# Side-chain swaps in a nanobody against a bacterial MazG-like family protein

Target, the MazG-like family protein: MTDPDEIVGTELERVVRRWQQLPLDRALPAVPGVAAVVQGLADAVSVARGMPLDRVPDLGPAVLMDQLAVMVYDWRQAGLPTTELADRLTALRRTLP

Starting nanobody (VHH), 122 residues: DVQLVESGGGLVQPGGSLRLSCAASGFVSSIKYMGWFRQAPGKEREFIGAIEVSDGIAFYAVSEKGRFTISRDNSKNTLYLQMNSLRPEDTAVYYCAAIARRYGGTRYFTYWGQGTLVTVSS

The two are predicted to dock like this:
């Protein structure tokens, strides 16, 4: 059985690599969908910590993958399941143009 | 603007099962998440899991996966926690929480119930 931490790392790398390959005219329409995934991870972390929800700032497509990586780190630190994180990253990868 | 009332706590033997309920009232249409926490004597409050109201999908703390199940009845605005294979270390006050807005506001706040005591003992 593949280690969930390894799956998270692999899926994150695939998402980042695919995003970096997109020309801007393909990336811009996909920004809202990717941002919604990033916001969903942030929300889950806030809920787990008993904290207010906070908006992830809109800093454009160039920063979006860094924001995703930060949320992946925060998810793990909040004690949320790695298998759920892997599933969310796999779902995100499947929606990229 | 949201009120939460937990019920279903009590004394149960190790290995037993218990279902907790949390009834929400007030500005329930503003609720985005509902969840369960617990606090054992002398310990920090611990996250168990939560459900996003919009899609009904639950997520759990890694430590609680497999024994506890969260579900929600949308028609009654009631959150449930099904607890199986209970152990003495599960003894705690269990709190319901809701992430919701105030009337006229756009910011989300955490609303807490008063808690229900679960004691797991022989």

The target site comprised a helical stretch including D43, A44, V47 and A48, the following loop from G50 to D54, and a neighbouring patch around G79, L80 and P81. The nanobody met it with all three CDRs and with framework residues F37, F47 and V62. Numbering ran sequentially along each chain, not by an antibody scheme, and every swap was in the nanobody.

Nothing was measured: all structures and effects on binding were computed predictions.

## Mutant 1: Y33E and T110Y

Y33 in CDR1 hydrogen-bonded to target D43 and lay against D43, V47 and L53, while T110 in CDR3 grazed target G50 and M51. If tested, this mutant was expected to come out far behind the running best, then the starting design. No reliable binding pose emerged. A carboxylate beside target D43 may have been repelled.

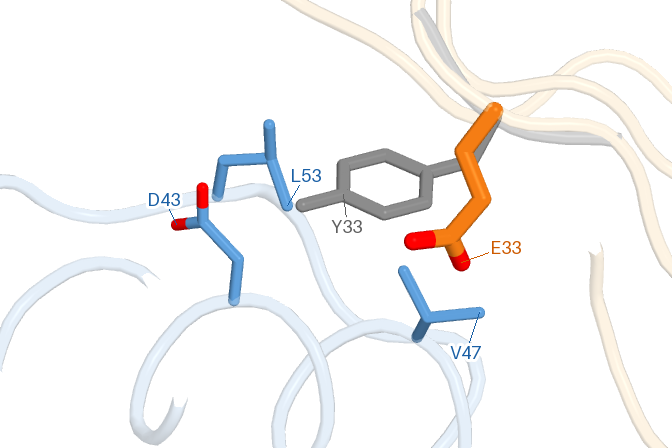
Y33E overlaid on the earlier pose, with the old side chain gray, the new one orange, and target D43, V47 and L53 blue. Dashes in these pictures mark polar contacts in a single prediction; the text counts only contacts that most of the models share.

## Mutant 2: A50T and I99P

A50 in CDR2 brushed target V47, and I99 in CDR3 rested against target L53. Here was the pair's predicted effect: it lowered affinity. The nanobody's placement became uncertain, perhaps because proline distorted the base of CDR3.

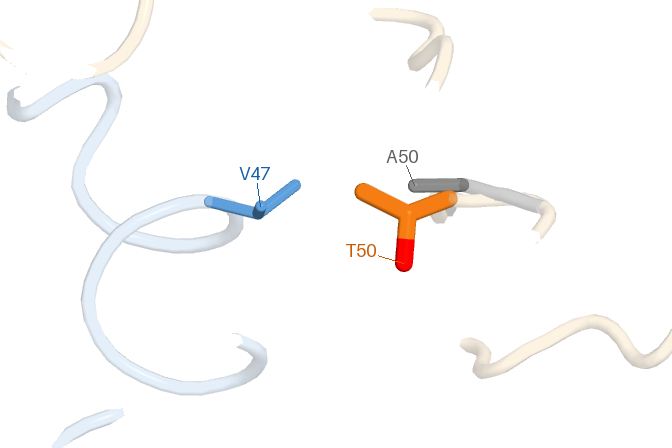
A50T overlaid on the earlier pose, beside target V47.

## Mutant 3: K32S and Y108W

K32 in CDR1 formed a salt bridge with target D43, and both it and CDR3's Y108 contacted target L53. What this mutant did to modelled binding was reduce it sharply. Its contacts could not be assigned. Serine cannot make the salt bridge, but the bulkier tryptophan could also have been responsible.

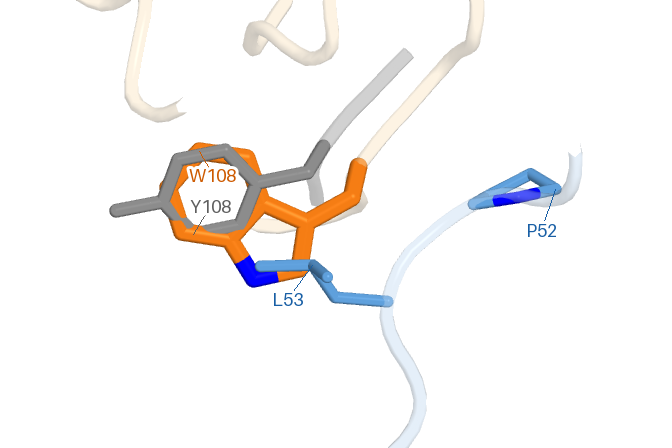
Y108W with target P52 and L53.

## Mutant 4: Y33Q and Y108E

Both tyrosines leaned on target L53, with Y33 also engaging D43 and V47. Against the target, this mutant was predicted to perform far worse than the running best. It found no dependable pose. Flexible polar side chains probably covered the hydrophobic patch poorly.

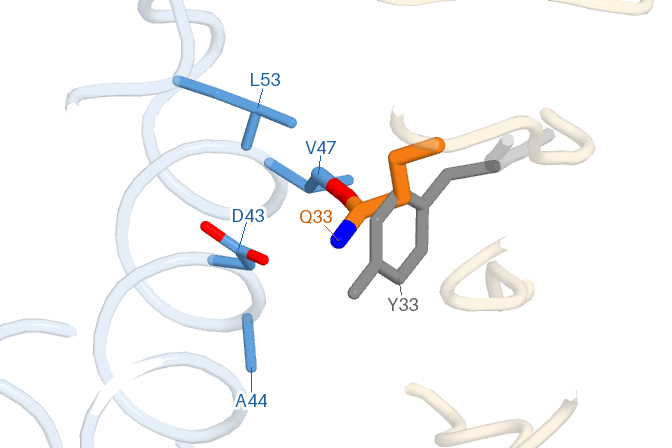
Y33Q with target D43, A44, V47 and L53.

## Mutant 5: K32R and Y33R

K32 and Y33 were the nanobody's polar partners for target D43. In a test, the double arginine mutant would be expected to trail the running best by a wide margin. The complex was poorly defined, suggesting that positive charge near the aspartate could not replace the original side chains' fit.

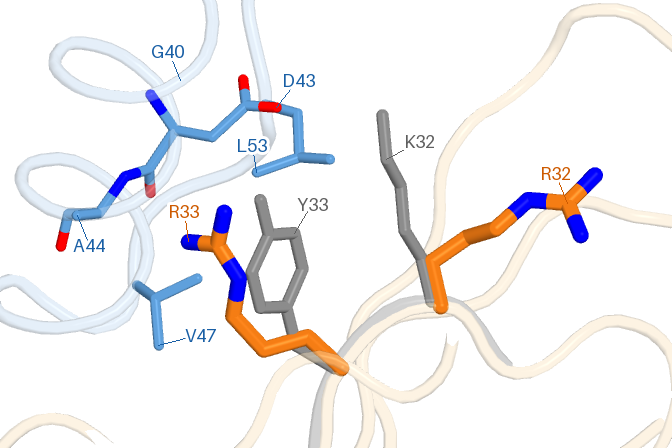
Y33R and K32R overlaid on the earlier pose, near target D43, V47 and L53.

## Mutant 6: Y33R and Y108T

Y33 spanned target D43, V47 and L53, sharing the leucine with Y108. The computed effect on this binder was a large drop in affinity. No trustworthy arrangement appeared even with K32 retained, possibly because target L53 had lost both aromatic partners.

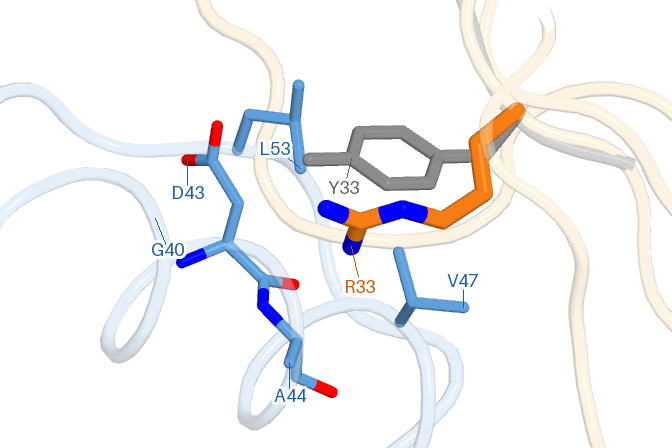
Y33R overlaid on the earlier pose, near target D43, V47 and L53.

## Mutant 7: Y33H and T110S

Y33 supplied a hydrogen bond to target D43, whereas T110 only skimmed target G50 and M51. What these swaps did to predicted binding was weaken it greatly. The pose was unresolved. Histidine kept a ring but may have been too short and polar to stand in for tyrosine.

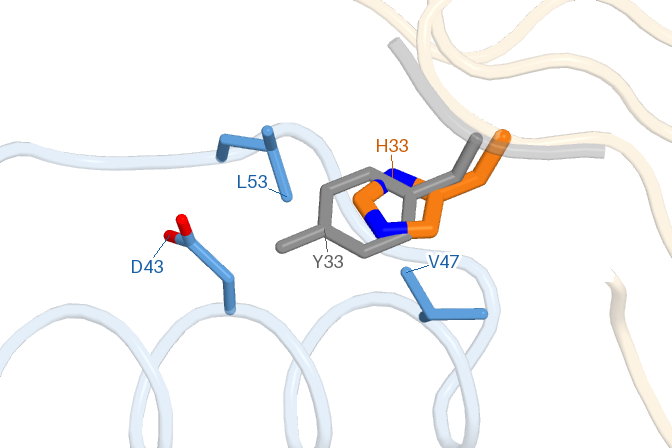
Y33H with target D43, V47 and L53.

## Mutant 8: F59W and Y108L

F59 in CDR2 nestled among target A44, V47 and L80, and Y108 met target L53. Against the target, this mutant fared far worse than the running best in the prediction. It lacked a credible pose although both replacements were hydrophobic, so shape probably mattered at one or both positions.

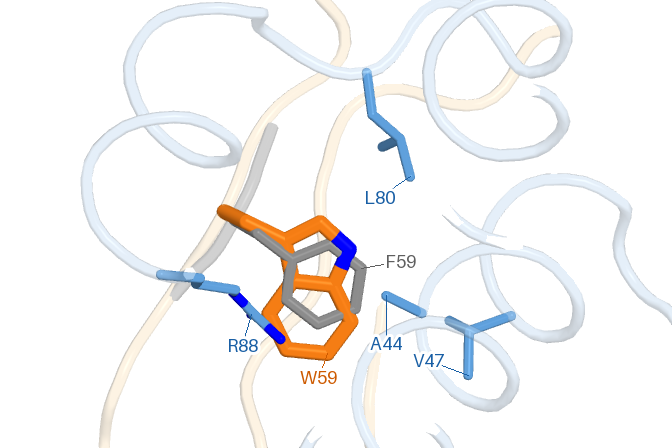
F59W overlaid on the earlier pose, with target A44, V47, L80 and R88.

## Mutant 9: E52L and T110F

E52 in CDR2 had no consistent target contact, and T110 lightly touched target G50 and M51. If tested, this mutant was expected to come out ahead of the running best, and both swaps were carried forward.

F110 lay against target V47, G50 and M51, and nanobody I99 gained contact with V47. L52 still had no regular partner. Added hydrophobic contact was a plausible explanation, though an indirect benefit from removing the glutamate could not be excluded.

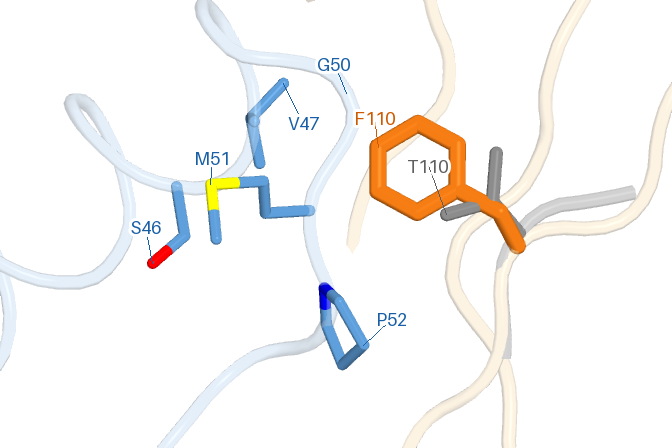
T110F with target S46, V47, G50, M51 and P52.

## Mutant 10: F59D and F110I

F59 covered target A44, V47 and L80, while the new F110 covered V47, G50 and M51. Here was what replacing both rings did: it cut predicted affinity steeply. No clear pose remained. Burying aspartate in a nonpolar patch seemed the likelier cost.

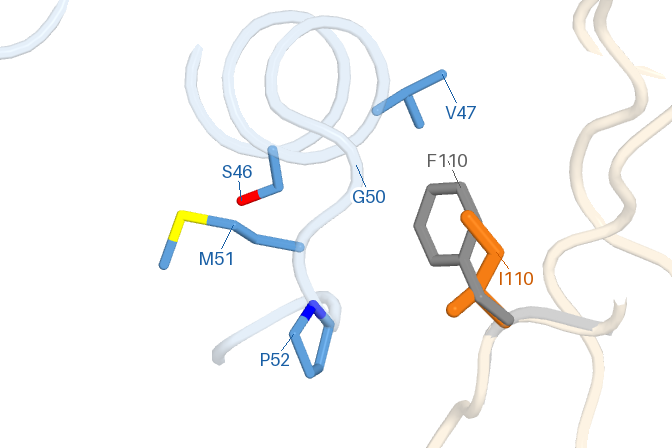
F110I overlaid on the earlier pose, near target V47, G50 and M51.

## Mutant 11: Y108W and F110Q

Y108 sat against target L53, and F110 against target V47, G50 and M51. Relative to the running best, these swaps greatly reduced modelled binding. The new contacts were uncertain. Y108W had now appeared in two heavy losses, hinting at a poor fit, but both times with another swap.

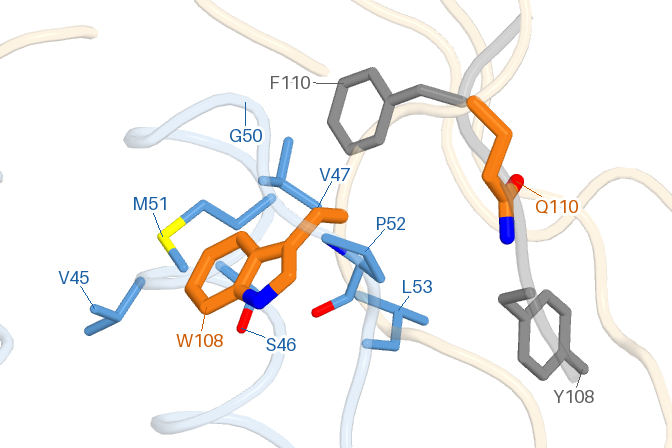
Y108W and F110Q overlaid on the earlier pose, near target V47, G50, M51 and L53.

## Mutant 12: Y33F and I99Y

Y33 and I99 both contacted target V47 and L53, and Y33 also hydrogen-bonded to D43. Against the target, this mutant was computed to perform far worse than the running best. It could not be placed reliably. Losing the hydroxyl at position 33 may have hurt, as may fitting a tyrosine at 99.

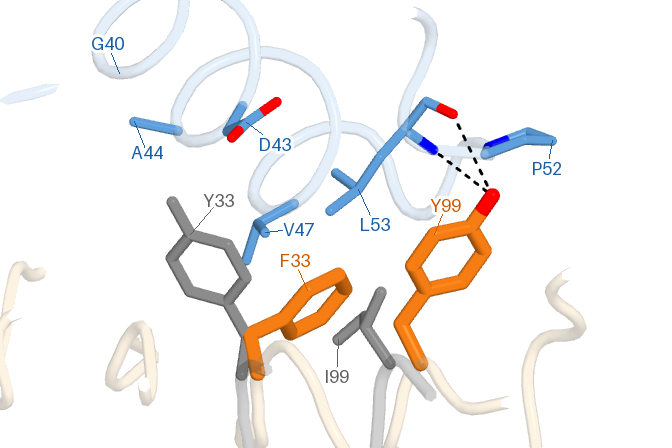
Y33F and I99Y near target D43, V47, P52 and L53.

## Mutant 13: Y33W and F59N

Y33 and F59 shared target V47, with Y33 extending to D43 and L53, and F59 to A44 and L80. Put to a test, this mutant would be expected to finish far behind the running best. No convincing pose formed. Tryptophan may have crowded the helix, while asparagine offered little nonpolar surface.

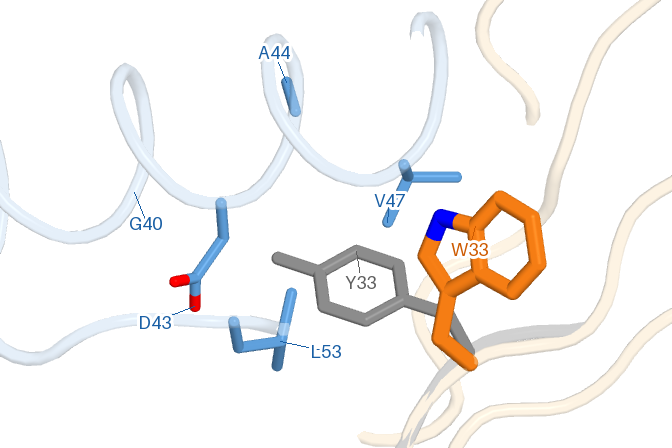
Y33W overlaid on the earlier pose, near target D43, A44, V47 and L53.

## Mutant 14: Y33N and Y108R

Y33 engaged target D43 and V47 and joined Y108 at target L53. The predicted effect on the nanobody was much lower affinity. The binding geometry was undetermined. As in mutant 4, trading both rings for polar side chains probably left hydrophobic surface poorly matched.

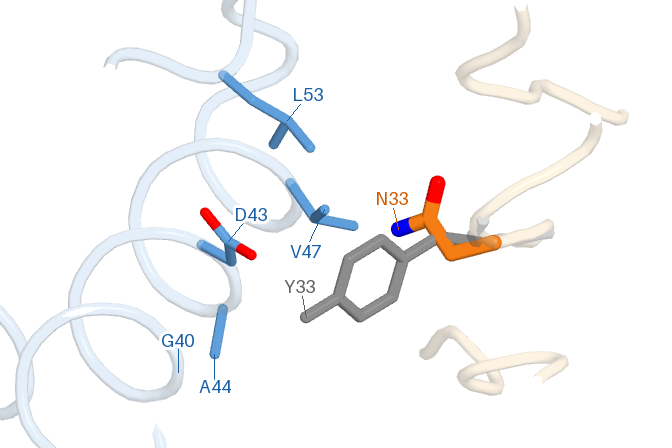
Y33N overlaid on the earlier pose, near target D43, V47 and L53.

## Mutant 15: M34Q and I99W

M34 in CDR1 made no lasting target contact, and I99 touched target V47 and L53. What this mutant did to predicted binding was improve it, and it became the running best.

W99 kept both contacts and added a hydrogen bond to the target's M51 backbone, while Q34 had no steady partner. Nanobody R45 gained a hydrogen bond to the backbone of target R49, and Y108 paired backbone to backbone with target L53. Meanwhile, F110 lost its packing against target V47 and M51. The indole, a broad nonpolar ring with an NH donor, plausibly suited this junction of helix and loop, although its effect was not separated from M34Q.

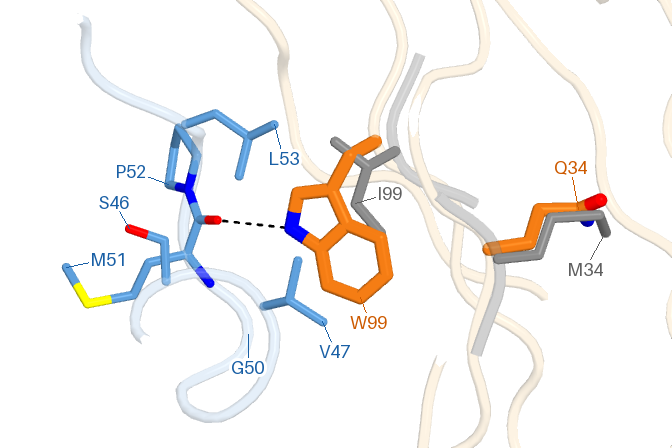
I99W and M34Q, with target V47, G50, M51 and L53.

## Mutant 16: F109N and F110V

In CDR3, F109 only brushed target P52, and F110 now rested on target G50. Against the target, this mutant was predicted to perform better than the running best, so both swaps were kept.

N109 still grazed P52, and V110 made only light contact with G50, M51 and P52. These contacts did not explain the gain. With W99 installed, a large ring at 110 may have become unnecessary.

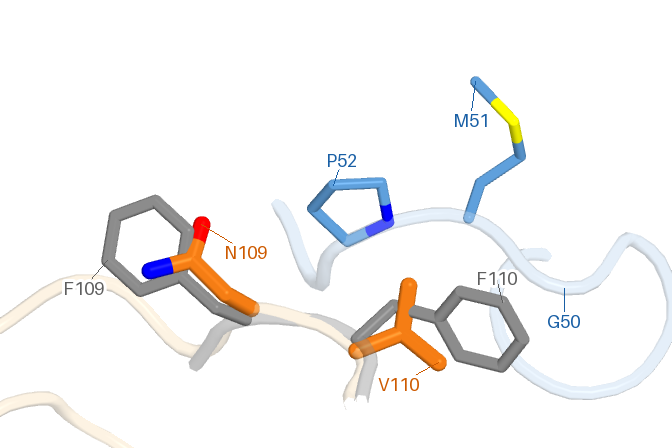
F110V and F109N with target G50, M51 and P52.

## Mutant 17: A50L and F59I

A50 just reached target V47, while F59 lay across target A44, V47 and L80. If tested, this mutant was expected to come out about level with the running best, which stayed unchanged.

L50 took over target A44 and V47, I59 met target P81 and E84, and W99 gained target G50. The nanobody lost Y33's hydrogen bond to D43, F47's contact with V47 and V62's with P81. Gains and losses apparently cancelled, with leucine perhaps covering for the missing ring.

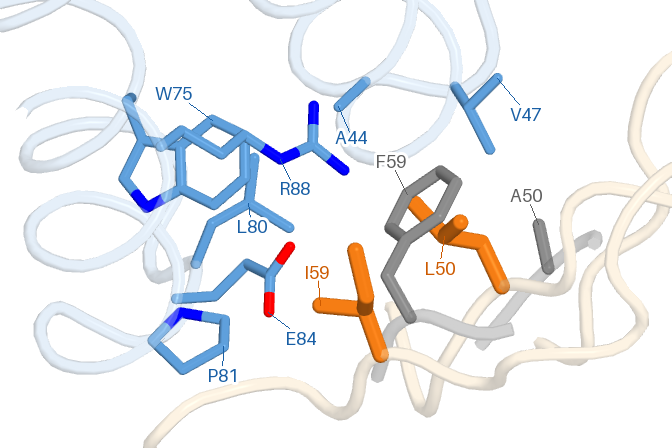
F59I and A50L near target A44, V47, L80, P81 and E84.

## Mutant 18: F59G and V110I

F59 occupied the target's A44, V47 and L80 patch, and V110 skimmed target G50 through P52. Here was the modelled result: affinity fell heavily.

The nanobody shifted, and neither new residue held a target contact. Y33's hydrogen bond to target D43, F37's contact with target G50 and V62's backbone bond to target G79 all disappeared. Removing the ring with nothing to fill its place probably unseated the interface.

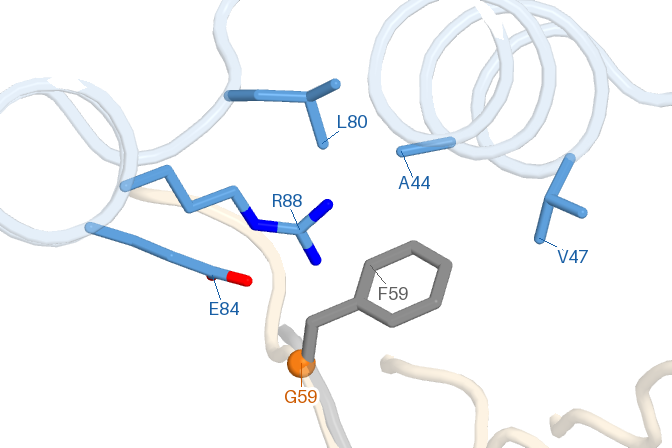
F59G with target A44, V47, L80, E84 and R88.

## The final design

The overall best was mutant 16: DVQLVESGGGLVQPGGSLRLSCAASGFVSSIKYQGWFRQAPGKEREFIGAILVSDGIAFYAVSEKGRFTISRDNSKNTLYLQMNSLRPEDTAVYYCAAWARRYGGTRYNVYWGQGTLVTVSS

It differed from the start by M34Q, E52L, I99W, F109N and T110V, and was predicted to bind far better. Its confidently modelled interface also included a salt bridge from nanobody R107 to target D54 and contact between nanobody W112 and target G50.

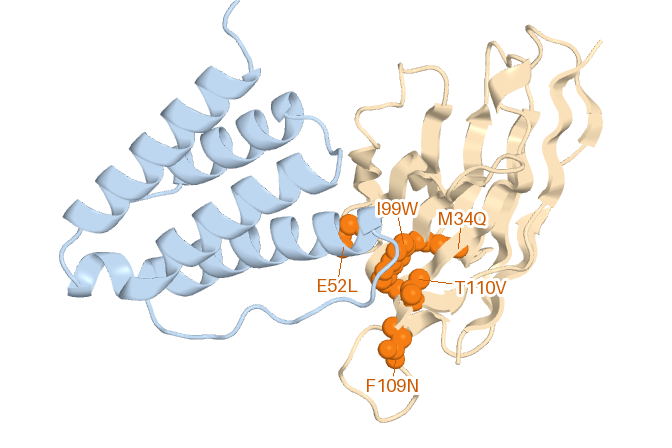
The final complex, with the target pale blue, the nanobody pale orange, and side chains that differ from the start as orange spheres.

## What this target wanted from a binder

The predictions favored nonpolar cover over target V47, L53 and L80, edged by polar bonds. In CDR1, that meant lysine at 32 and tyrosine at 33 facing target D43. Every mutant that replaced Y33 fared far worse, yet mutant 17 lost its hydrogen bond without net cost, suggesting that the ring's fit mattered too. Position 59 suited phenylalanine, with isoleucine tolerated alongside A50L.

In CDR3, the favored combination was tryptophan at 99 and tyrosine at 108, both contacting target L53 and hydrogen-bonding to the loop's backbone, with arginine at 107 meeting target D54. Position 110 accepted phenylalanine alongside I99, and valine alongside W99 and N109. Framework residues F37, R45, F47, V62 and W112 completed the surface but were never varied.

Because swaps came in pairs, these preferences remained inferences. Within that limit, the predictions favored avoiding replacement of Y33 or Y108, proline at 99, and charged or polar residues or glycine at 59.